Side-chain replacements in an antibody Fv directed at an AsnC family protein

The target was an AsnC family protein from Pelagicoccus mobilis, possibly a single domain of it. The site was a largely helical surface near its N-terminus, where small polar and nonpolar residues lay among charged ones.

Target sequence: MAMKPQDIVVALKLLLVGEKGGSYAVLASELGMSASEVHAAVKRLREGRLVPAEGMRVARQPFRNFLVSGVAHVFPAKEGAPARGIATAWGAPVLKGQFGGNSQDVPVWPDGDGNSRGPSVEPLYRSVPVAARMDPELYDCLALVDTVRLGRARERKVAIEKLDERILSNG

Starting heavy and light variable domains: VH: EVQLVQSGAEVKKPGSSVKVSCKASGYSFTDSFFHWVRQAPGQSLEWIGYIDPSDGDTDYNQKFKNRATLTVDNPTNTAYMELSSLRSEDTAFYYCVNEEDFNYYWGQGTLVTVSS VL: DIQLTQSPSTLSASVGDRVTITCRASESISVNGKNVITWFQQKPGKAPKLLMYAANILGSGVPSRFSGSGSGTEFTLTISSLQPDDFATYYCQQLVSLPFSFGQGTKVEVK

Predicted structure:
Amino acid sequence: MAMKPQDIVVALKLLLVGEKGGSYAVLASELGMSASEVHAAVKRLREGRLVPAEGMRVARQPFRNFLVSGVAHVFPAKEGAPARGIATAWGAPVLKGQFGGNSQDVPVWPDGDGNSRGPSVEPLYRSVPVAARMDPELYDCLALVDTVRLGRARERKVAIEKLDERILSNG
Amino acid sequence: EVQLVQSGAEVKKPGSSVKVSCKASGYSFTDSFFHWVRQAPGQSLEWIGYIDPSDGDTDYNQKFKNRATLTVDNPTNTAYMELSSLRSEDTAFYYCVNEEDFNYYWGQGTLVTVSS
Amino acid sequence: DIQLTQSPSTLSASVGDRVTITCRASESISVNGKNVITWFQQKPGKAPKLLMYAANILGSGVPSRFSGSGSGTEFTLTISSLQPDDFATYYCQQLVSLPFSFGQGTKVEVK
């Protein structure tokens, strides 16, 4: 089975919660995804060798390599018209202050309850705005991944450094 | 609103096969998972498996893995369940269930009777 | 496989009664203290209908007299004041691991 963009969302969540939070029902609730979709995503991650055949532990180095070298080519960011939404990429809190102060016109996931405005970006999965609201650490990771998908050399380099801190920190 | 219409009741002999259809309307067929669940008369619900219409991915209750086959026909928005090597214990109502995020839509059920 | 056992199997009640149905899992299925049981209602001759999911979230159009609770291995569905429309069979389901198993059901009958 071919990897899908939502599998990245599931893998990031698994990395953050560890095996204690590995229940399909709990992951589904916290990601705003159905239990069947989470189950199918884990199966695809196992086929891709990003999760081992037993357990739910993310293979950190292989996953990091995919995010850094692969994700922008396999799941390129789609940009759309300006919208209101939740800031992602270099507009998100995890990167605020890295490229200047209060930037106007930052990339957003469209969301009527969002507090930012700028070019719309299609999220990796339709539930990403909901999942990011529920989990600030996941939000940080998703915004960093979007920066790799969208950013130029400088933005990508900073995002990769922060992803390495989160993915490889216990190395 | 998703509506699911299943094929009609069937009477089968032991050892034969049955194929139940489930036609969906009201949504994009490929945006959701289909489950199959059965209920013997007066008994509890039993999960058979799921299929993802977007890529044909399936998974099964191990009890049925060698006898049940789930398929979809995207052009007609129809899901199918085939159960082979039928026994009297397979007499049940068979339901298709559409799972879209946290919404569950059930077909009307198809009675399959297995008798000699 | 996770087995779900409901109690009681049959319950006789009158309109206005408070009804409690228990679903017990063969192993702990709570994570972070969350109620992970899904509940369905089935009337005779009809397909089941979603009642409650994701801990205590009511399905579309489900009245507020229905509530759920529990953690670990024991989960409950409560009907605060039974109405004529509530005489039915209730099933719990777990979505923790395959197979996505159901409880054996609890029939709520008129007394």

All structures and binding outcomes here were model predictions, and experiments might show otherwise. Numbering was sequential along each chain and followed no antibody scheme. Binder residues are always marked heavy or light, and all others belong to the target.

In the starting model, the heavy chain surrounded the helix carrying S36, E37, H39 and A40, with heavy H35 and heavy E99 hydrogen bonding to S36. Aspartates in CDR-H2 paired with K4 and K43, while the light chain reached A25, V26, A35 and H39.

With heavy S54->T in CDR-H2 and heavy F102->R in CDR-H3 installed, the Fv was predicted to be an inferior binder. Threonine preserved the serine's hydrogen bond to K4. The phenylalanine, however, had rested against G32 and M33, and arginine found no lasting partner. A charged group probably suited this uncharged patch poorly, and the starting design was kept.

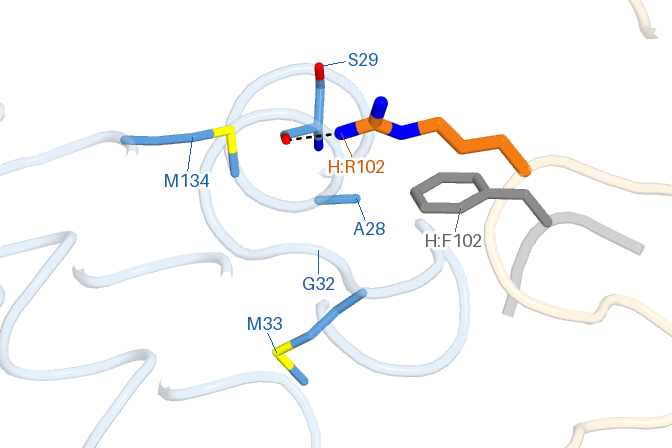
Heavy F102->R is shown near target A28, S29, G32 and M33, with the old side chain gray, the new one orange and target residues blue. Each close-up shows one of several predicted models, with close polar atoms joined by dashes; the text goes by what most predictions agree on, which may be fewer bonds.

Next to the starting design, the variant with heavy F33->Y in CDR-H1 and heavy F102->H was predicted to bind worse. Tyrosine retained the ring's contacts with S36, E37 and A40 and added a hydrogen bond to E37. Histidine only grazed A28 and M33. The new bond may have been too small a return for the nonpolar contact surrendered in CDR-H3.

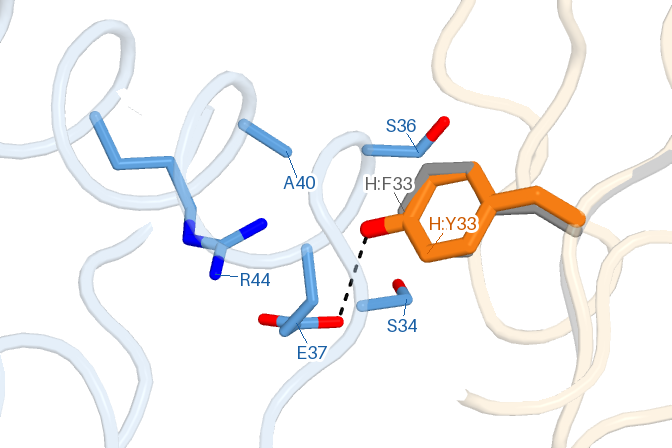
Heavy F33->Y is shown with target S36, E37 and A40.

In terms of predicted binding, light V31->S in CDR-L1 and light V96->E in CDR-L3 made the Fv superior to the starting design. Serine largely gave up the valine's contact with V26, whereas glutamate settled against S23, which its predecessor had only brushed. Heavy E99 also gained a hydrogen bond to the A35 backbone, and heavy F102 reached S29. Polar side chains may have suited the area around S23, although neither was tested alone. Both were carried forward.

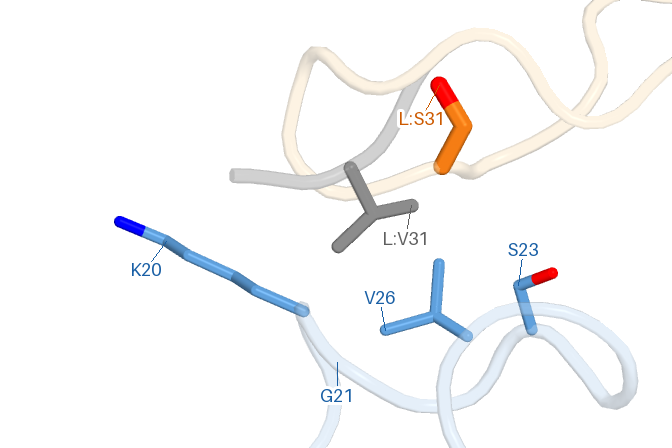
Light V31->S is shown with target K20, G21, S23 and V26.

Relative to this new best design, heavy D57->E in CDR-H2 and light S31->R weakened the modelled interaction. The longer acid still touched M1 but exchanged its salt bridge with K43 for one with R44. The arginine lay against S23, where serine had made only slight contact with V26. Conserving the charge had not conserved the partner, and either that shift or the added bulk in CDR-L1 could have been responsible.

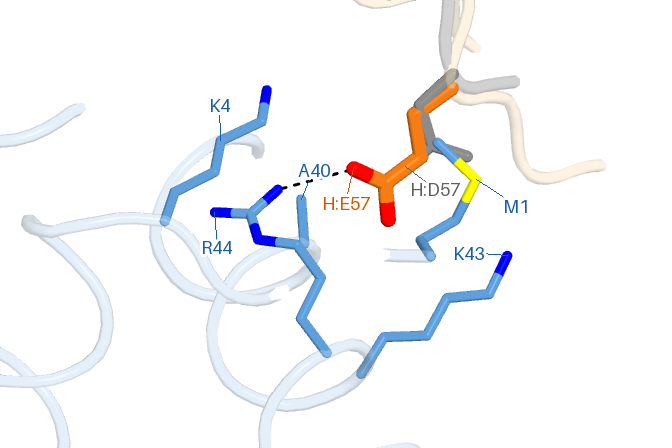
Heavy D57->E is shown with target M1, K43 and R44.

With light K34->W in CDR-L1 and light F100->L in CDR-L3, the Fv was expected to be a far inferior binder. The lysine had lain against V26 and formed a salt bridge with E30, and the phenylalanine had contacted H39. The variant could not be placed reliably, so its contacts were unknown. Tryptophan could not have supplied the charge, however, and leucine lacked a ring to set against the histidine.

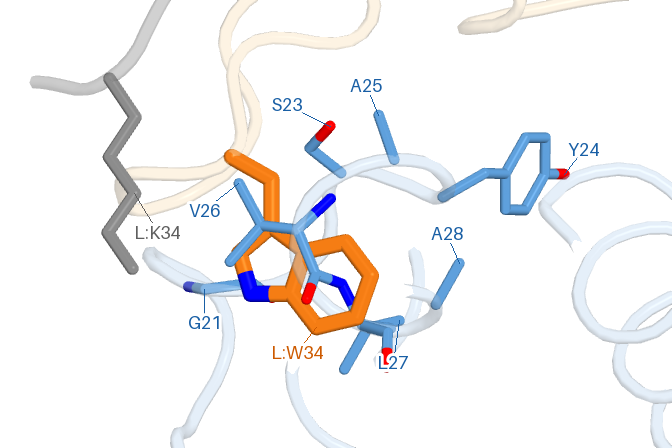
Light K34->W is shown near target A25 and V26, with the variant laid onto the earlier design's pose.

The variant with heavy F33->T and heavy D55->Q in CDR-H2 was predicted to bind far worse than the best design so far. Its position on the target was also uncertain. Threonine was presumably too small to cover S36, E37 and A40 as the ring had, and neutral glutamine could not maintain the salt bridge with K4. The two losses could not be separated.

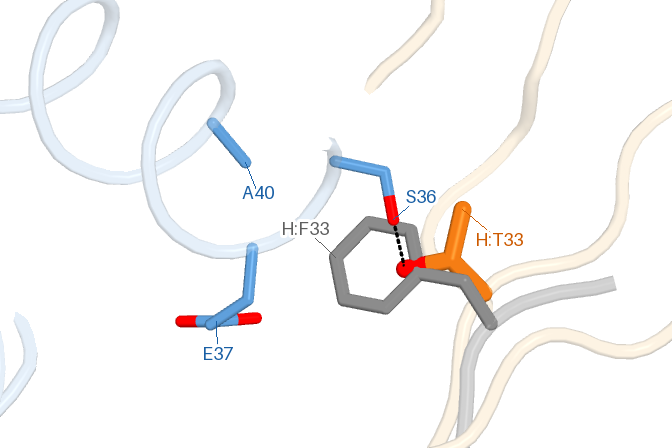
Heavy F33->T is shown with target S36, E37 and A40.

In computed binding, heavy D57->N and heavy T58->W, neighbours in CDR-H2, left the Fv inferior to the best design so far. Asparagine kept the contact with M1 but lost the salt bridge to K43. The hydrogen bond from heavy position 58 to K43 survived, since it came from the backbone. Elsewhere, hydrogen bonds to A35 and R126 disappeared. Both replacements of heavy D57 had thus broken its pairing with K43, suggesting that length and charge each mattered.

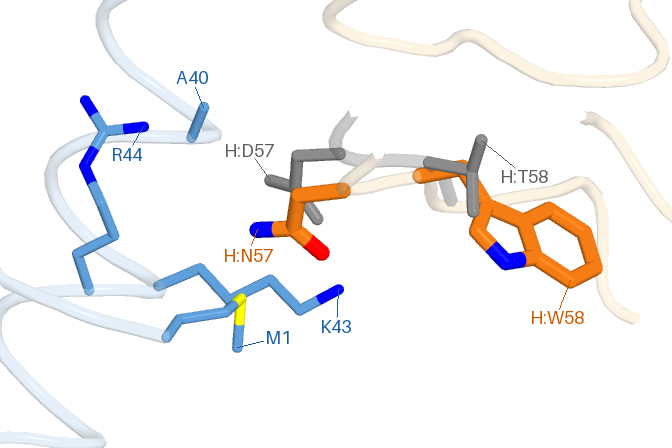
Heavy D57->N and heavy T58->W are shown with target M1, K43 and R44.

Relative to the best design so far, heavy F102->N and light F100->A made the predicted interaction weaker. The heavy-chain ring had by then been resting against A28 and S29, while asparagine merely skimmed M33. Alanine did not reach H39, and heavy Y50 also lost its packing there. New hydrogen bonds from heavy E99 and light E96 to the target backbone apparently did not repay the removal of these rings.

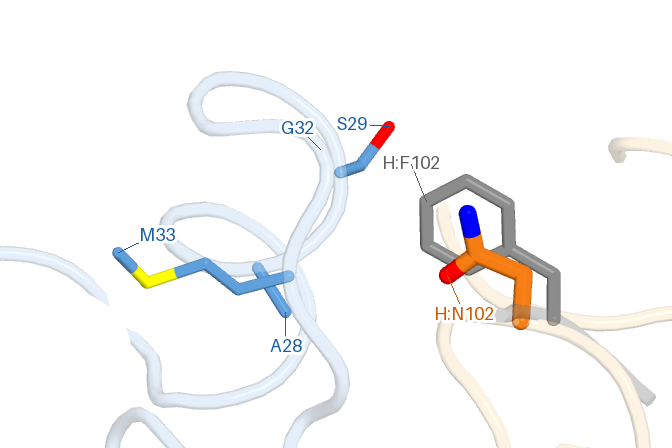
Heavy F102->N is shown with target A28, S29, G32 and M33.

With heavy E99->H in CDR-H3 and light L95->Y in CDR-L3 installed, the Fv was a far inferior binder in the prediction. The glutamate had lain against S34 and hydrogen bonded to S36 and the A35 backbone, while the leucine had touched A35. No dependable complex emerged. A carboxylate is well suited to backbone amides and hydroxyls at the start of a helix, and the two rings may have disrupted this arrangement or crowded it.

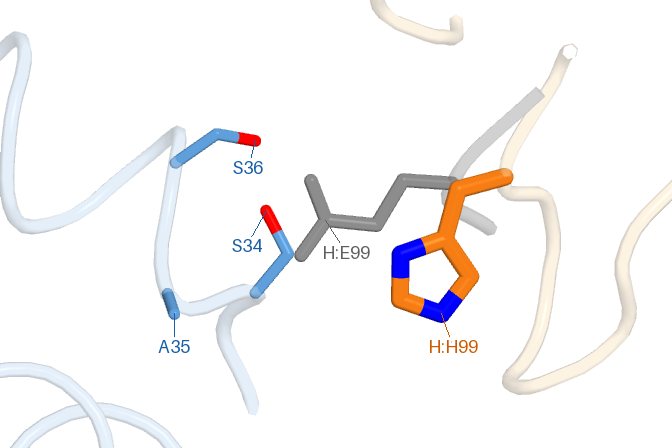
Heavy E99->H is shown with target S34, A35 and S36.

Next to the best design so far, the variant with heavy D101->F in CDR-H3 and light A55->K in CDR-L2 was predicted to bind better. The aspartate had scarcely met S34, and the alanine had scarcely met S29. Phenylalanine now covered G32 and M33, while lysine lay against V26 and E30 and formed a salt bridge with the latter. Light Y53 and light A54 also made new contacts. Each replacement plausibly matched its surroundings, one nonpolar and the other acidic, and both were retained.

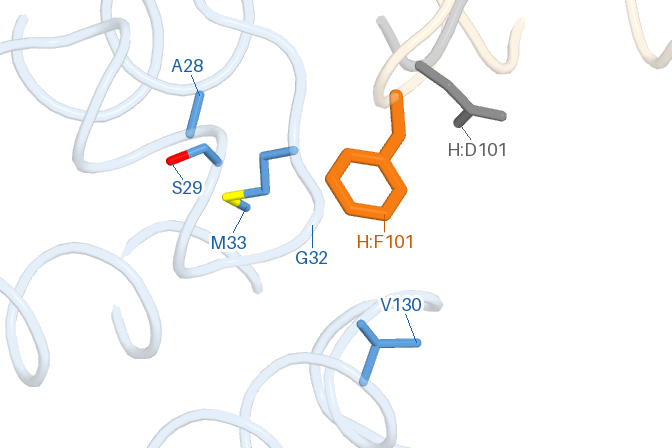
Heavy D101->F is shown with target S29, G32 and M33.

In terms of expected binding, heavy F34->Y in CDR-H1 and heavy F102->I made the Fv superior to the best design so far. Neither ring at heavy position 34 had sustained contact with the target, and isoleucine touched S29 as phenylalanine had. The gains lay elsewhere: heavy D31 formed a salt bridge with R126, and the framework residue light Y53 hydrogen bonded to the A25 backbone. The replaced residues' own contacts did not explain the improvement, which may have come from a resettling of the loops. Both were carried forward.

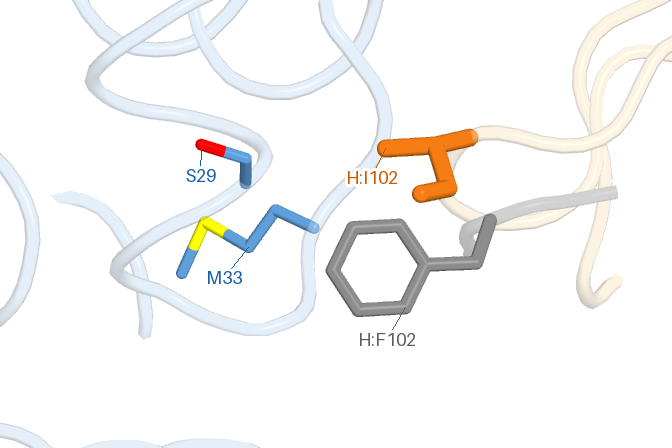
Heavy F102->I is shown with target S29 and M33.

Relative to that design, heavy F33->W and heavy I102->L weakened the computed interaction. Tryptophan, like tyrosine earlier, kept the contacts with S36, E37 and A40 and added a hydrogen bond to E37. Leucine lost contact with S29, while heavy Y50 no longer packed against H39 and light Y53 lost its bond to A25. Because leucine and isoleucine are similarly nonpolar, shape probably mattered at heavy position 102, although the larger ring could have shared the blame.

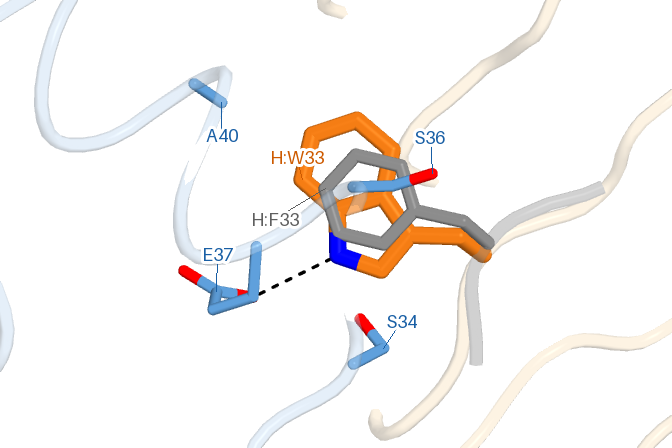
Heavy F33->W is shown with target S36, E37 and A40.

With heavy Y50->F in CDR-H2 and heavy Y104->R in CDR-H3, the Fv was predicted to be a roughly equivalent binder. Phenylalanine remained against S36 but lost the tyrosine's packing and hydrogen bond with H39, which instead bonded to the light L95 backbone. Heavy Y104 had only brushed A35, and arginine made no persistent contact. The hydroxyl of heavy Y50 therefore seemed dispensable, but neither replacement was adopted.

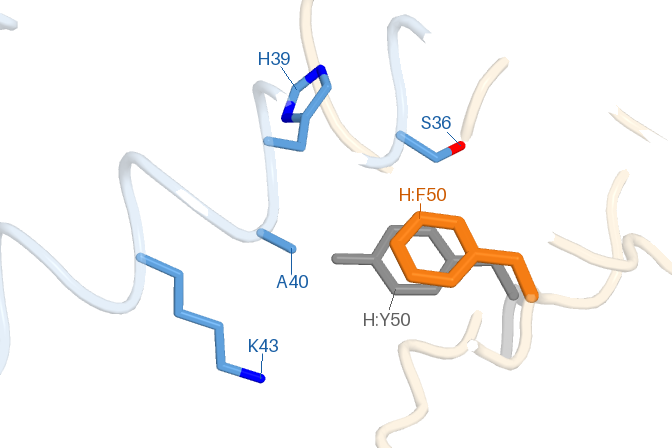
Heavy Y50->F is shown with target S36 and H39.

The variant with heavy F101->G and light K55->L was predicted to bind far worse than the best design so far. Glycine left only faint contact with M33 and S34, where the ring had spanned S29, G32 and M33. Leucine lost both V26 and the salt bridge to E30. Heavy I102 and light Y53 also let go of the target. The result supported the importance of this pair of positions without apportioning it between them.

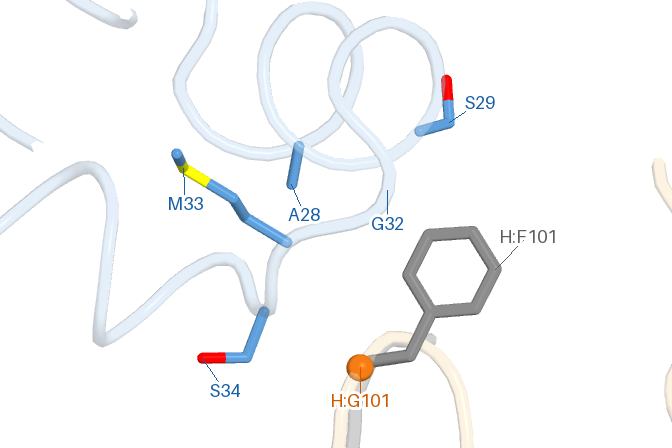
Heavy F101->G is shown with target S29, G32, M33 and S34.

In modelled binding, heavy F101->I and heavy Y104->M left the Fv about on par with the best design so far. Isoleucine kept G32 and M33, though not S29, and methionine lost the tyrosine's slight contact with A35. This suggested that heavy position 101 needed nonpolar bulk more than an aromatic ring. Neither replacement was retained.

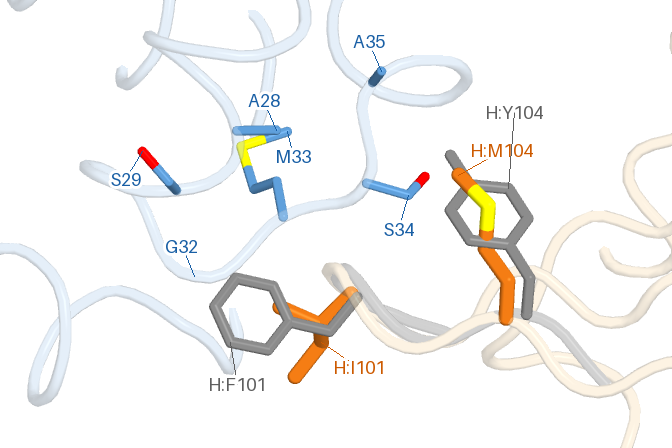
Heavy F101->I and heavy Y104->M are shown with target S29, G32, M33 and A35.

The best design overall combined heavy F34->Y, heavy D101->F and heavy F102->I with light V31->S, light A55->K and light V96->E. It was predicted to bind far better than the starting design, with a confidently modelled interface.

Final sequence: VH: EVQLVQSGAEVKKPGSSVKVSCKASGYSFTDSFYHWVRQAPGQSLEWIGYIDPSDGDTDYNQKFKNRATLTVDNPTNTAYMELSSLRSEDTAFYYCVNEEFINYYWGQGTLVTVSS VL: DIQLTQSPSTLSASVGDRVTITCRASESISSNGKNVITWFQQKPGKAPKLLMYAKNILGSGVPSRFSGSGSGTEFTLTISSLQPDDFATYYCQQLESLPFSFGQGTKVEVK

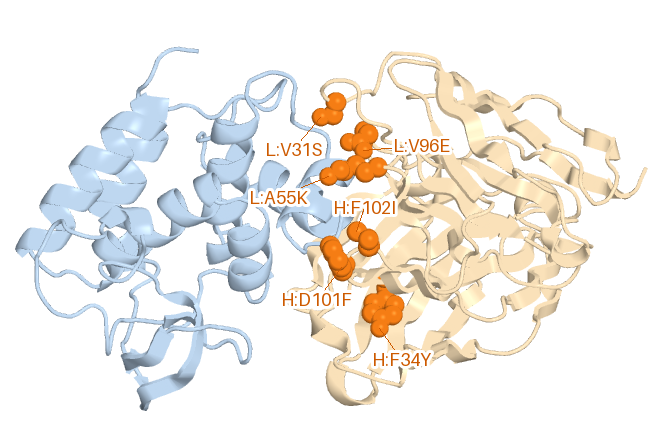
The final complex is shown with the target pale blue, the binder pale orange and side chains that differ from the start as orange spheres.

Since every variant carried paired replacements, the preferences at single positions remained inferences. The predictions favored a substantial nonpolar residue, phenylalanine or isoleucine, at heavy position 101 over G32 and M33, with isoleucine beside it at heavy position 102 against S29. Along the neighbouring helix they favored heavy F33 over S36, E37 and A40, heavy E99 bonding to A35 and S36, light L95 against A35, and light F100 against H39. Around these, the favored charges complemented the target: light K34 and light K55 faced E30, CDR-H2 aspartates faced K4 and K43, and heavy D31 faced R126. Light E96 supplied hydrogen bonds to S23 and the backbone of Y24 and A25.

Heavy position 104 and the hydroxyl of heavy Y50 appeared tolerant of change. The predictions disfavored variants that removed the salt bridges to E30, K4 or K43, lengthened heavy D57, shrank the rings at heavy position 33 or light position 100, or put glycine at heavy position 101 or polar residues at heavy position 102. An added hydrogen bond to E37 did not rescue either variant that made it.